Client: The target is a Pseudonocardiaceae protein annotated as polyketide cyclase / dehydrase and lipid transport.

Target sequence: MTAAELSDLHALEGGAQPLAHTFEVPDYRTTLGWPVDGDALGAYLDLGEHVGGLRMRAGLGAEVQWWLRLRMLAGPVLATPGKRTEWTFLTQPMTDEQRRRPLPPGVEPVNARVLLPTGHTDRTVAFWATAPDPVHPSLPLFSSVVGAVRSVLYGHRF

Starting minibinder: MSRVEKKKALIRAYSRVYLPNLKEDEDIDEFVTLLKGMGVISRDPAEVAEYKKIAKQVVEEDAQ

Computed backbone of the complex, before any changes:
């Protein structure tokens, strides 16, 4: 990628997206307050109990994040490349009530360990589609993200 | 640089960052949906269709 292409990406994204913000284990732990373990490959976070996760395909995820950004509700989104790239929205943990409710099609809750990117993480393994904001570290409500998914899929019918 | 070549450069730049395994028609649809959702392209169906065509060209060119 040329310097001109990086400049175009930055201008089009309206932020620092072209040069991915680098977080290390202390940044995740101390600045963001996440219960992260670290090794040479990156930082690990167990989603489900203390930090919620809602996973979906990248295309749906982009629409959902756009909807959330327009309402000042957007939070961090982890991208996991593979056969199909998936986006995981990080949220406040689900309540017991929320765990019992069915979710819209195309999304699933995450109750697993995920790798978070650090300066040494290959982008083919994990990267931030939307990086966390260390100035505003609070995570969106799980219900806000589910509501955004319903709005994208169904509009105002619900 | 022509308009088409600028769009190809954009597609290559964004795919490297956000969807690095862009190879199949299904990936192309996903990728263009991603560009639309990020606000990189408009939601105009004609613009979306144009970017799908150009993304398919990029995938074919980069496969050879």
């Amino acid at each position: 990628m040329t310097a001109a292409e990086l400049s175009d990406l930055h201008a089009l994204e309206g932020g620092a997206q072209p040069l991915a913000h680098t977080f290390e284990v202390p940044d995740y732990r101390t600045t963001l307050g996440w219960p992260v373990d670290g090794d040479a490959l990156g930082a690990y976070l167990d989603l489900g109990e203390h930090v919620g996760g809602l996973r979906m395909r990248a295309g749906l995820g982009a629409e959902v994040q756009w909807w959330l950004r327009l309402r000042m509700l957007a939070g961090p989104v982890l991208a996991t490349p593979g056969k199909r790239t998936e986006w995981t929205f990080l949220t406040q943990p689900m309540t017991d009530e929320q765990r019992r409710r069915p979710l819209p099609p195309g999304v699933e809750p995450v109750n697993a360990r995920v790798l978070l990117p650090t300066g040494h993480t290959d982008r083919t393994v994990a990267f931030w589609a939307t990086a966390p904001d260390p100035v505003h570290p609070s995570l969106p409500l799980f219900s806000s993200v589910v509501g955004a998914v319903r709005s994208v899929l169904y509009g105002h019918r619900f | 640089m022509s308009r088409v070549e600028k769009k190809k450069a954009l597609i290559r730049a964004y795919s490297r960052v956000y969807l690095p395994n862009l190879k199949e028609d299904e990936d192309i649809d996903e990728f263009v949906t991603l560009l639309k959702g990020m606000g990189v392209i408009s939601r105009d169906p004609a613009e979306v269709a144009e970017y799908k065509k150009i993304a398919k060209q990029v995938v074919e060119e980069d496969a050879q």

Consultant: The structures and binding effects are computed, not measured, and may be mistaken.

Client: Round 1 makes the binder mutations E30H, G37E and R43E. E30 forms a salt bridge with target R57 and hydrogen bonds to the backbone of A58 and G59. G37 grazes target A62, E63 and W66, while R43 pairs with E63. What happens?

Consultant: Predicted binding is weaker, with no reliable pose. Losing both charge pairs could explain it, though no mutation is isolated. The starting design remains the baseline, which changes only when a variant improves on it.

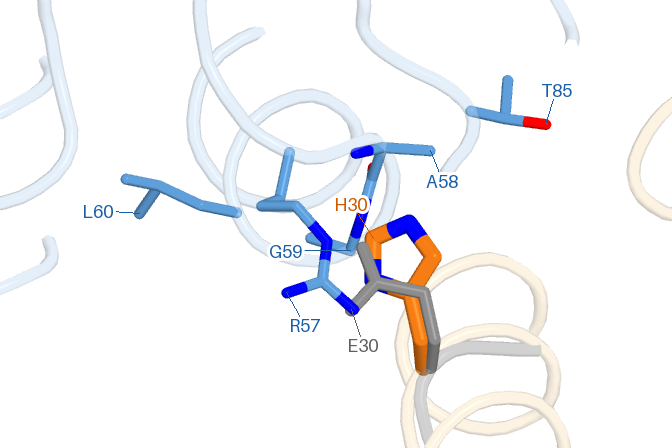
E30H overlaid on the baseline pose, with the old side chain gray, the new one orange and target residues, including R57, A58 and G59, blue. Only one of the repeated predictions is pictured each time, with dashes for its possible hydrogen bonds; a bond that most other predictions lack is treated as absent in the text.

Client: Round 2 is A9S, in the binder's first helix, where alanine has no lasting target contact.

Consultant: Predicted binding is essentially unchanged, so A9 stays. The variant's placement is uncertain, but the result fits a position contributing little to the interface.

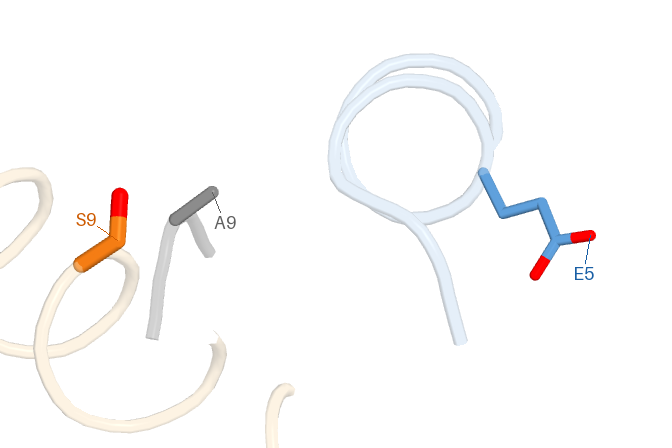
A9S with target E5.

Client: Round 3 tries G37H, at the second-helix glycine that brushes target A62, E63 and W66.

Consultant: This is predicted to destabilize the complex. No dependable pose emerges, but there may be too little room for a ring so close to the target helix.

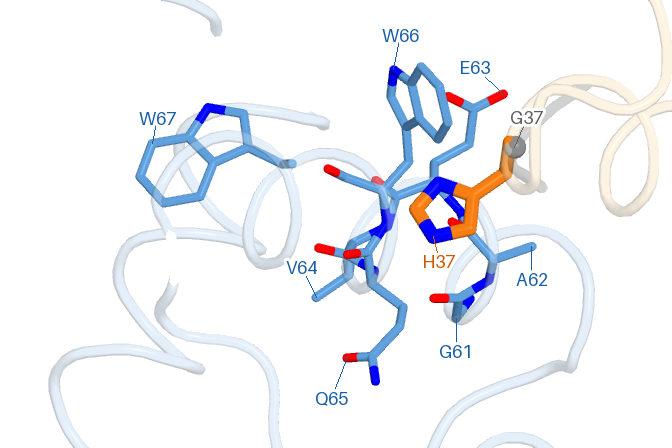
G37H overlaid on the baseline pose beside target A62, E63 and W66.

Client: What about L34F in round 4? This second-helix leucine rests against target A62 and W87.

Consultant: Predicted binding is much stronger, and this becomes the baseline. F34 keeps both contacts and adds target A58. The pose shifts, bringing binder K6 against target M1, binder L19 against A58, and binder D27 into a salt bridge with target R84. The ring may fill the hydrophobic patch better here, or the benefit may come through the repositioning.

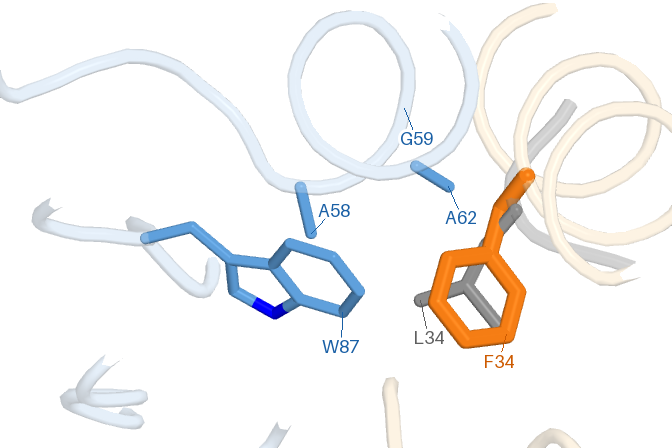
L34F with target A58, A62 and W87.

Client: Round 5 is M38L. The methionine, also in the second helix, lies against target A62.

Consultant: It is predicted to destabilize the complex greatly, and the binder cannot be placed reliably. Branched leucine may fit poorly where flexible methionine can adapt.

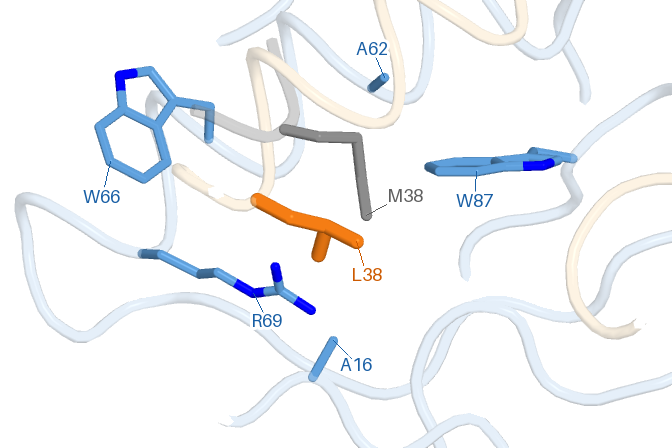
M38L with target A62, W66 and W87.

Client: And M38W in round 6, replacing that same contact with target A62?

Consultant: Again, predicted binding is far weaker. Tryptophan reaches target A62, Q65, R69 and W87, but binder T33 and G37 lose contacts with target E63, and F34 loses target A58. Its bulk probably disturbs the seating of the helix, outweighing its own added contacts.

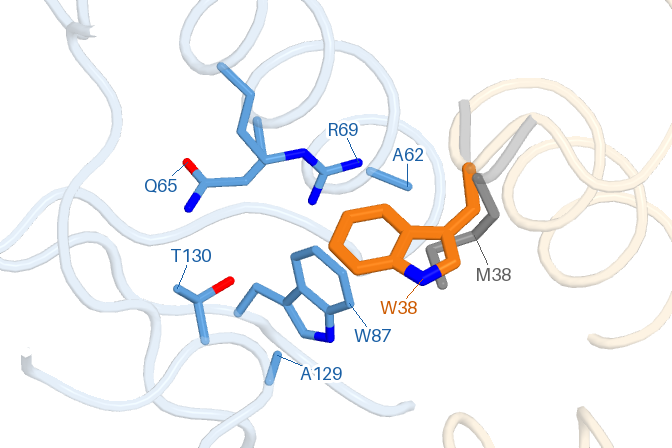
M38W with target A62, Q65, R69 and W87.

Client: Round 7 combines E30D, R43N and A63K. E30 engages target R57, A58 and G59, and R43 pairs with target E63 and leans on W66. Binder A63, in the third helix, has no regular partner.

Consultant: Together they give much weaker predicted binding and no trustworthy pose. Losing the arginine's salt bridge is a plausible cause, but the three effects cannot be separated.

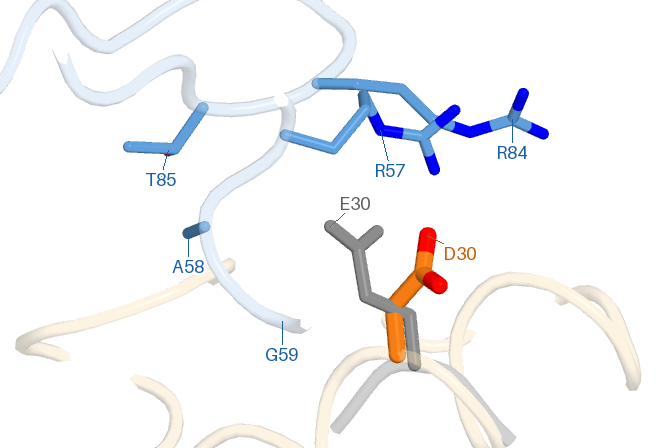
E30D overlaid on the baseline pose near target R57, A58 and G59.

Client: Round 8 brings K6N, E30Q and R43M. First-helix K6 touches target M1, while E30 and R43 pair with target R57 and E63, respectively.

Consultant: The set is predicted to destabilize the complex severely, leaving its geometry uncertain. All three replacements are neutral, so the missing salt bridges may be responsible.

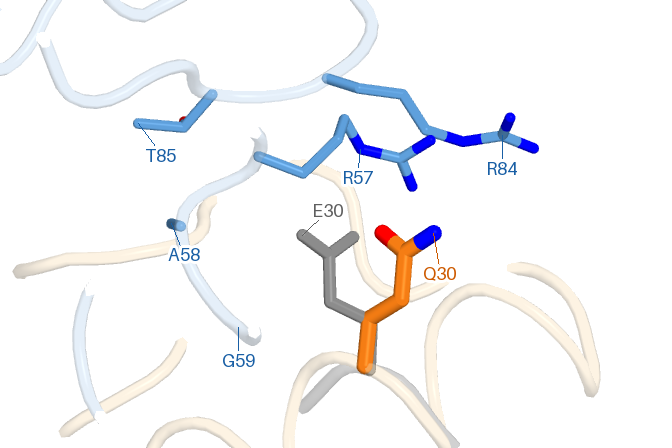
E30Q overlaid on the baseline pose near target R57, A58 and G59.

Client: Round 9 has K6R, L19F and E26T. K6 meets target M1, loop residue L19 meets target A58, and second-helix E26 forms salt bridges with target R57 and R84.

Consultant: Predicted binding is much weaker. Without a credible pose, I can only suggest that removing an acid beside two arginines is costly, or that phenylalanine crowds the loop.

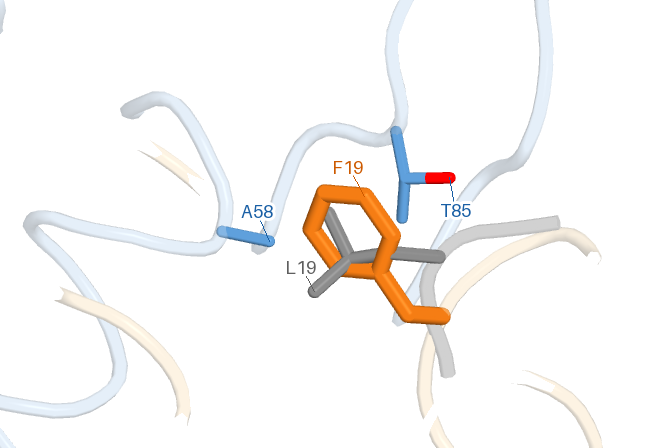
L19F with target A58 and T85.

Client: How does Y14V fare in round 10? The first-helix tyrosine sits against target L12.

Consultant: It is predicted to destabilize the complex substantially. Valine hardly reaches L12, the pose shifts, and binder K6 and L19 lose their contacts with target M1 and A58. The larger side chain probably helps position this helix.

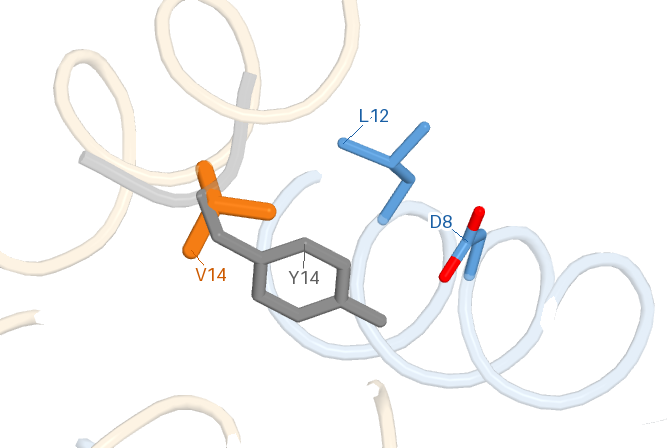
Y14V with target D8 and L12.

Client: Round 11 is D27L, at the second-helix aspartate paired with target R84.

Consultant: Far weaker binding is predicted, with no clear placement. Leucine cannot form that salt bridge, and this single mutation suggests that the acid matters.

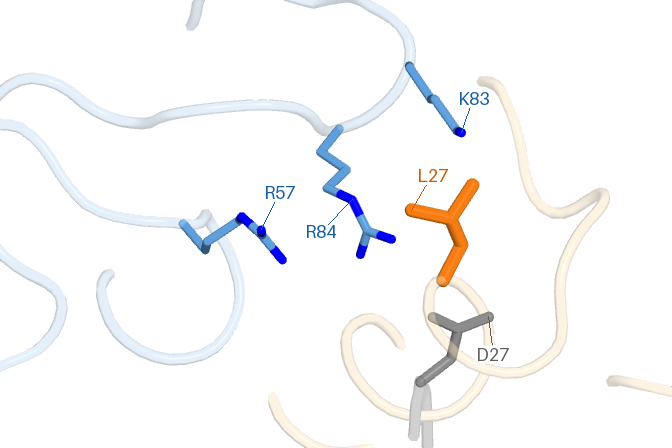
D27L with target R57, K83 and R84.

Client: Round 12 combines L19Q, E30D and F34L. L19 touches target A58, E30 engages target R57, A58 and G59, and F34 contacts target A58, A62 and W87.

Consultant: These are predicted to stabilize the complex greatly, and all three enter the baseline. Q19 hydrogen bonds to the backbone and side chain of target T85. D30 retains the R57 salt bridge and G59 backbone bond, and L34 reaches the same partners as phenylalanine did. Binder M1 gains target E5 and L9, and binder L10 replaces Y14 against target L12. Binder K6 loses target M1, and V17 loses its backbone bond to target R123.

The new polar bonds may help, as may the shorter acid, but neither is tested alone. Phenylalanine at 34 appears dispensable in this setting.

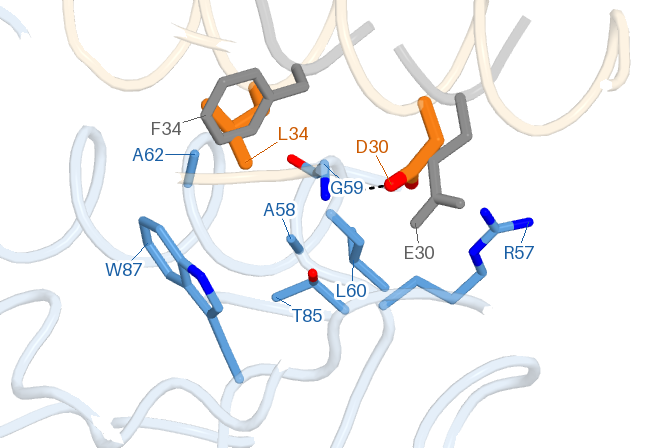
E30D and F34L with target R57, G59, A62 and W87.

Client: Round 13 makes P20R, D30M and L34F. Loop residue P20 rests on target P81, D30 holds target R57 and G59, and L34 covers target A58, A62 and W87.

Consultant: Predicted binding becomes much weaker, and the pose is unresolved. Since L34F helped earlier, losing the acid or the rigid proline seems likelier to blame, although phenylalanine might suit this baseline less.

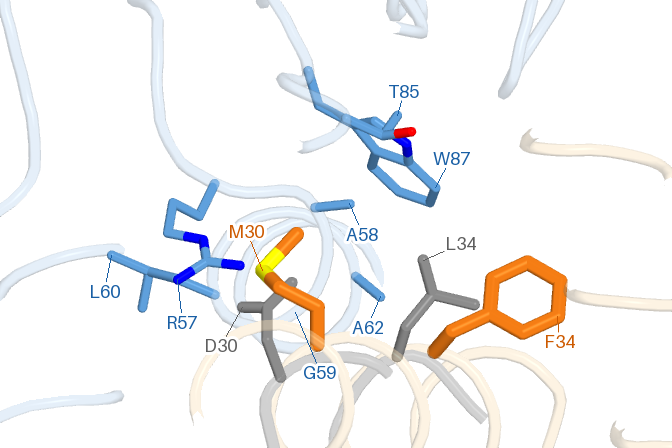
L34F and D30M overlaid on the baseline pose near target R57, A62 and W87.

Client: Round 14 is R43E alone. This loop arginine pairs with target E63 and lies against W66.

Consultant: The charge reversal is predicted to destabilize the complex sharply. E43 finds no lasting partner. Binder M1 loses target E5 and L9, and binder L10 gives way to Y14 at target L12. Repulsion from E63 and lost packing against W66 are likely reasons.

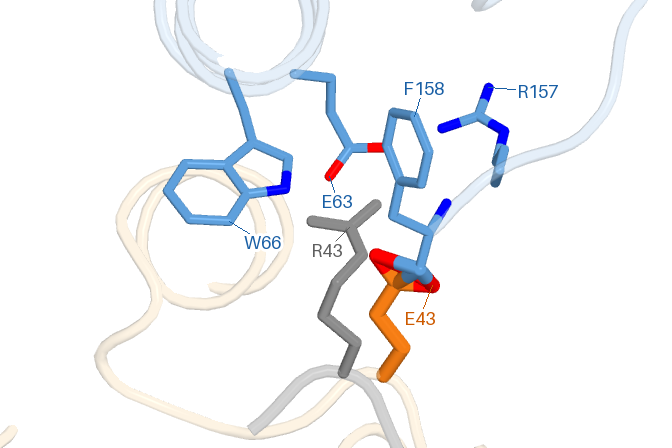
R43E with target E63 and W66.

Client: Round 15 tries K6I, T33Y and M38V. K6 now skims target L12, second-helix T33 contacts target G59 and E63, and M38 rests on target W87.

Consultant: Predicted binding is weaker. I6 reaches target M1, but Y33 keeps only G59, and V38 makes just glancing contact with A62 and W87. Binder M1 and L10 also lose their contacts. Valine may be too short, though its effect is not isolated.

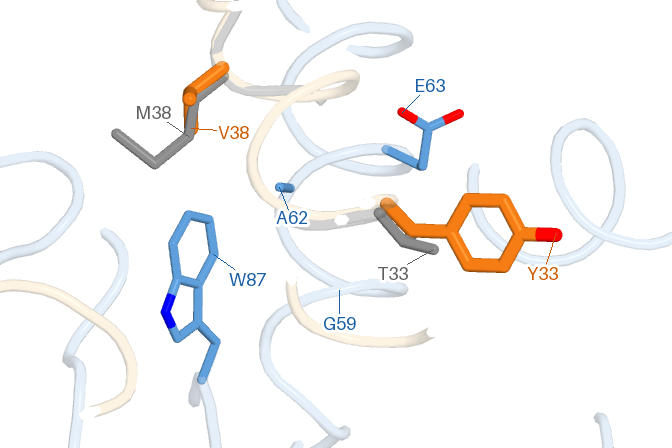
T33Y and M38V with target G59, A62, E63 and W87.

Client: What does T33I do in round 16, at that threonine against target G59 and E63?

Consultant: Predicted binding stays about level, so the baseline keeps T33. Isoleucine preserves both contacts, suggesting that the hydroxyl is unnecessary. A salt bridge appears between binder R16 and target E13 without evident benefit.

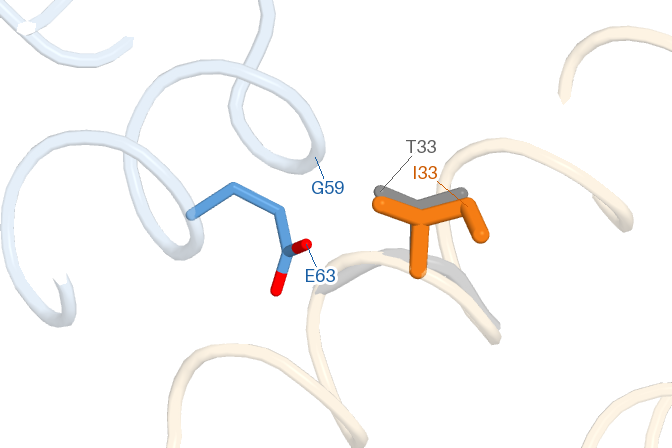
T33I with target G59 and E63.

Client: Round 17 combines V17A, R43K and A63E. First-helix V17 nestles against target A16, P18 and F127, R43 engages target E63 and W66, and binder A63 has no persistent contact.

Consultant: Much weaker binding is predicted. A17 makes a backbone hydrogen bond to target R123 in place of valine's packing, K43 scarcely reaches target E63, and the binder's new E63 remains unengaged. Binder M1, Y14 and N21 also lose contacts. Alanine may leave a gap, and lysine may lack arginine's reach and flat packing surface.

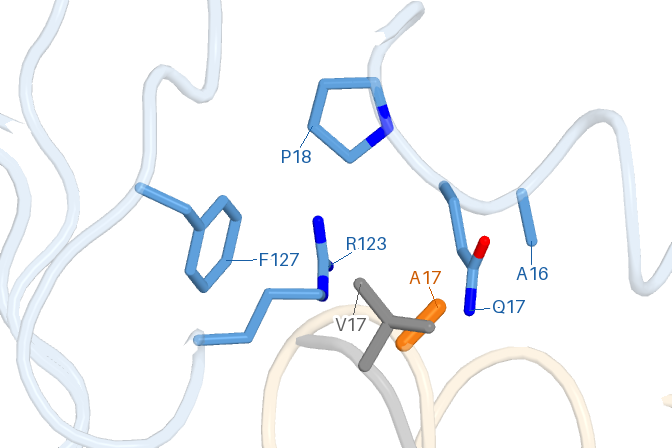
V17A with target A16, P18, R123 and F127.

Client: Round 18 has Q19Y, K23N and R43N, all in loops. Q19 hydrogen bonds to target T85, K23 has no regular partner, and R43 holds target E63 and W66.

Consultant: The combination is predicted to destabilize the complex heavily. In a shifted pose, Y19 hydrogen bonds to target R57 and lies against A58 and T85, while neither asparagine holds a contact. Binder V17, P20 and D30 gain interactions, but binder M1 and L10 lose theirs. Losing R43 probably contributes, so tyrosine's own effect is unclear.

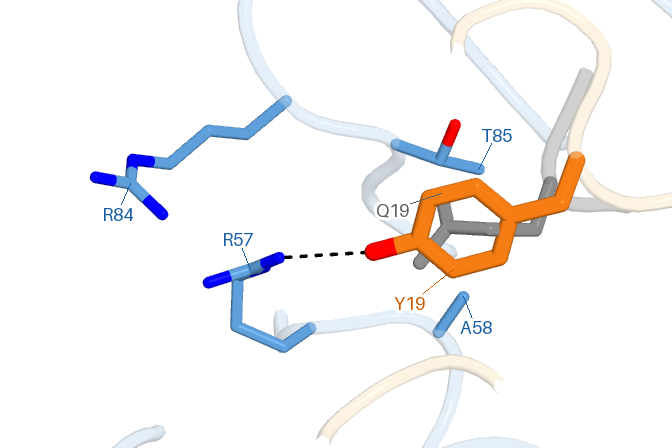
Q19Y with target R57, A58 and T85.

Client: Which design comes out best overall?

Consultant: The round 12 design, with far stronger predicted binding than the start. Because position 34 returns to leucine, it differs from the start only by L19Q and E30D.

Final sequence: MSRVEKKKALIRAYSRVYQPNLKEDEDIDDFVTLLKGMGVISRDPAEVAEYKKIAKQVVEEDAQ

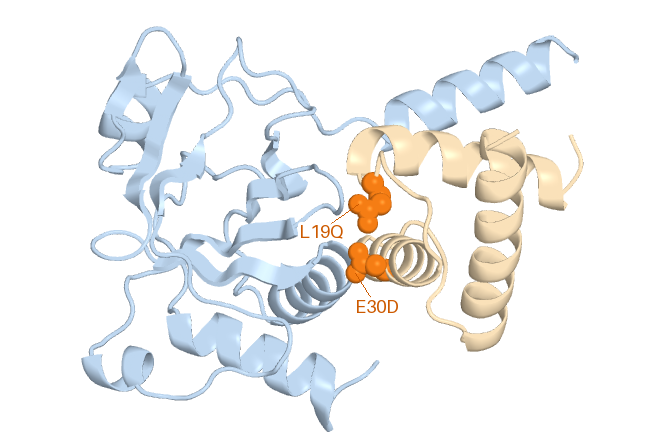
The final complex, with the target pale blue, the binder pale orange and side chains that differ from the start as orange spheres.

Client: So what does this target want from a binder?

Consultant: The predictions favor acids at binder positions 26, 27 and 30, facing the target's R57 and R84 patch, and arginine at 43 against target E63 and W66. Single mutations support D27 and R43 most directly. Glutamine at 19, hydrogen bonding to target T85, is favored together with aspartate at 30.

For packing, they favor leucine or phenylalanine at 34, depending on the surrounding sequence, and flexible methionine at 38, over the target's A62 and W87 patch. In the first helix, they support keeping bulky Y14 and, less directly, V17 against target A16, P18 and F127. Binder position 9 tolerates serine, and 33 tolerates isoleucine.

They argue against removing or reversing the paired charges, enlarging G37, shrinking Y14, or replacing M38 with a branched or much bulkier side chain.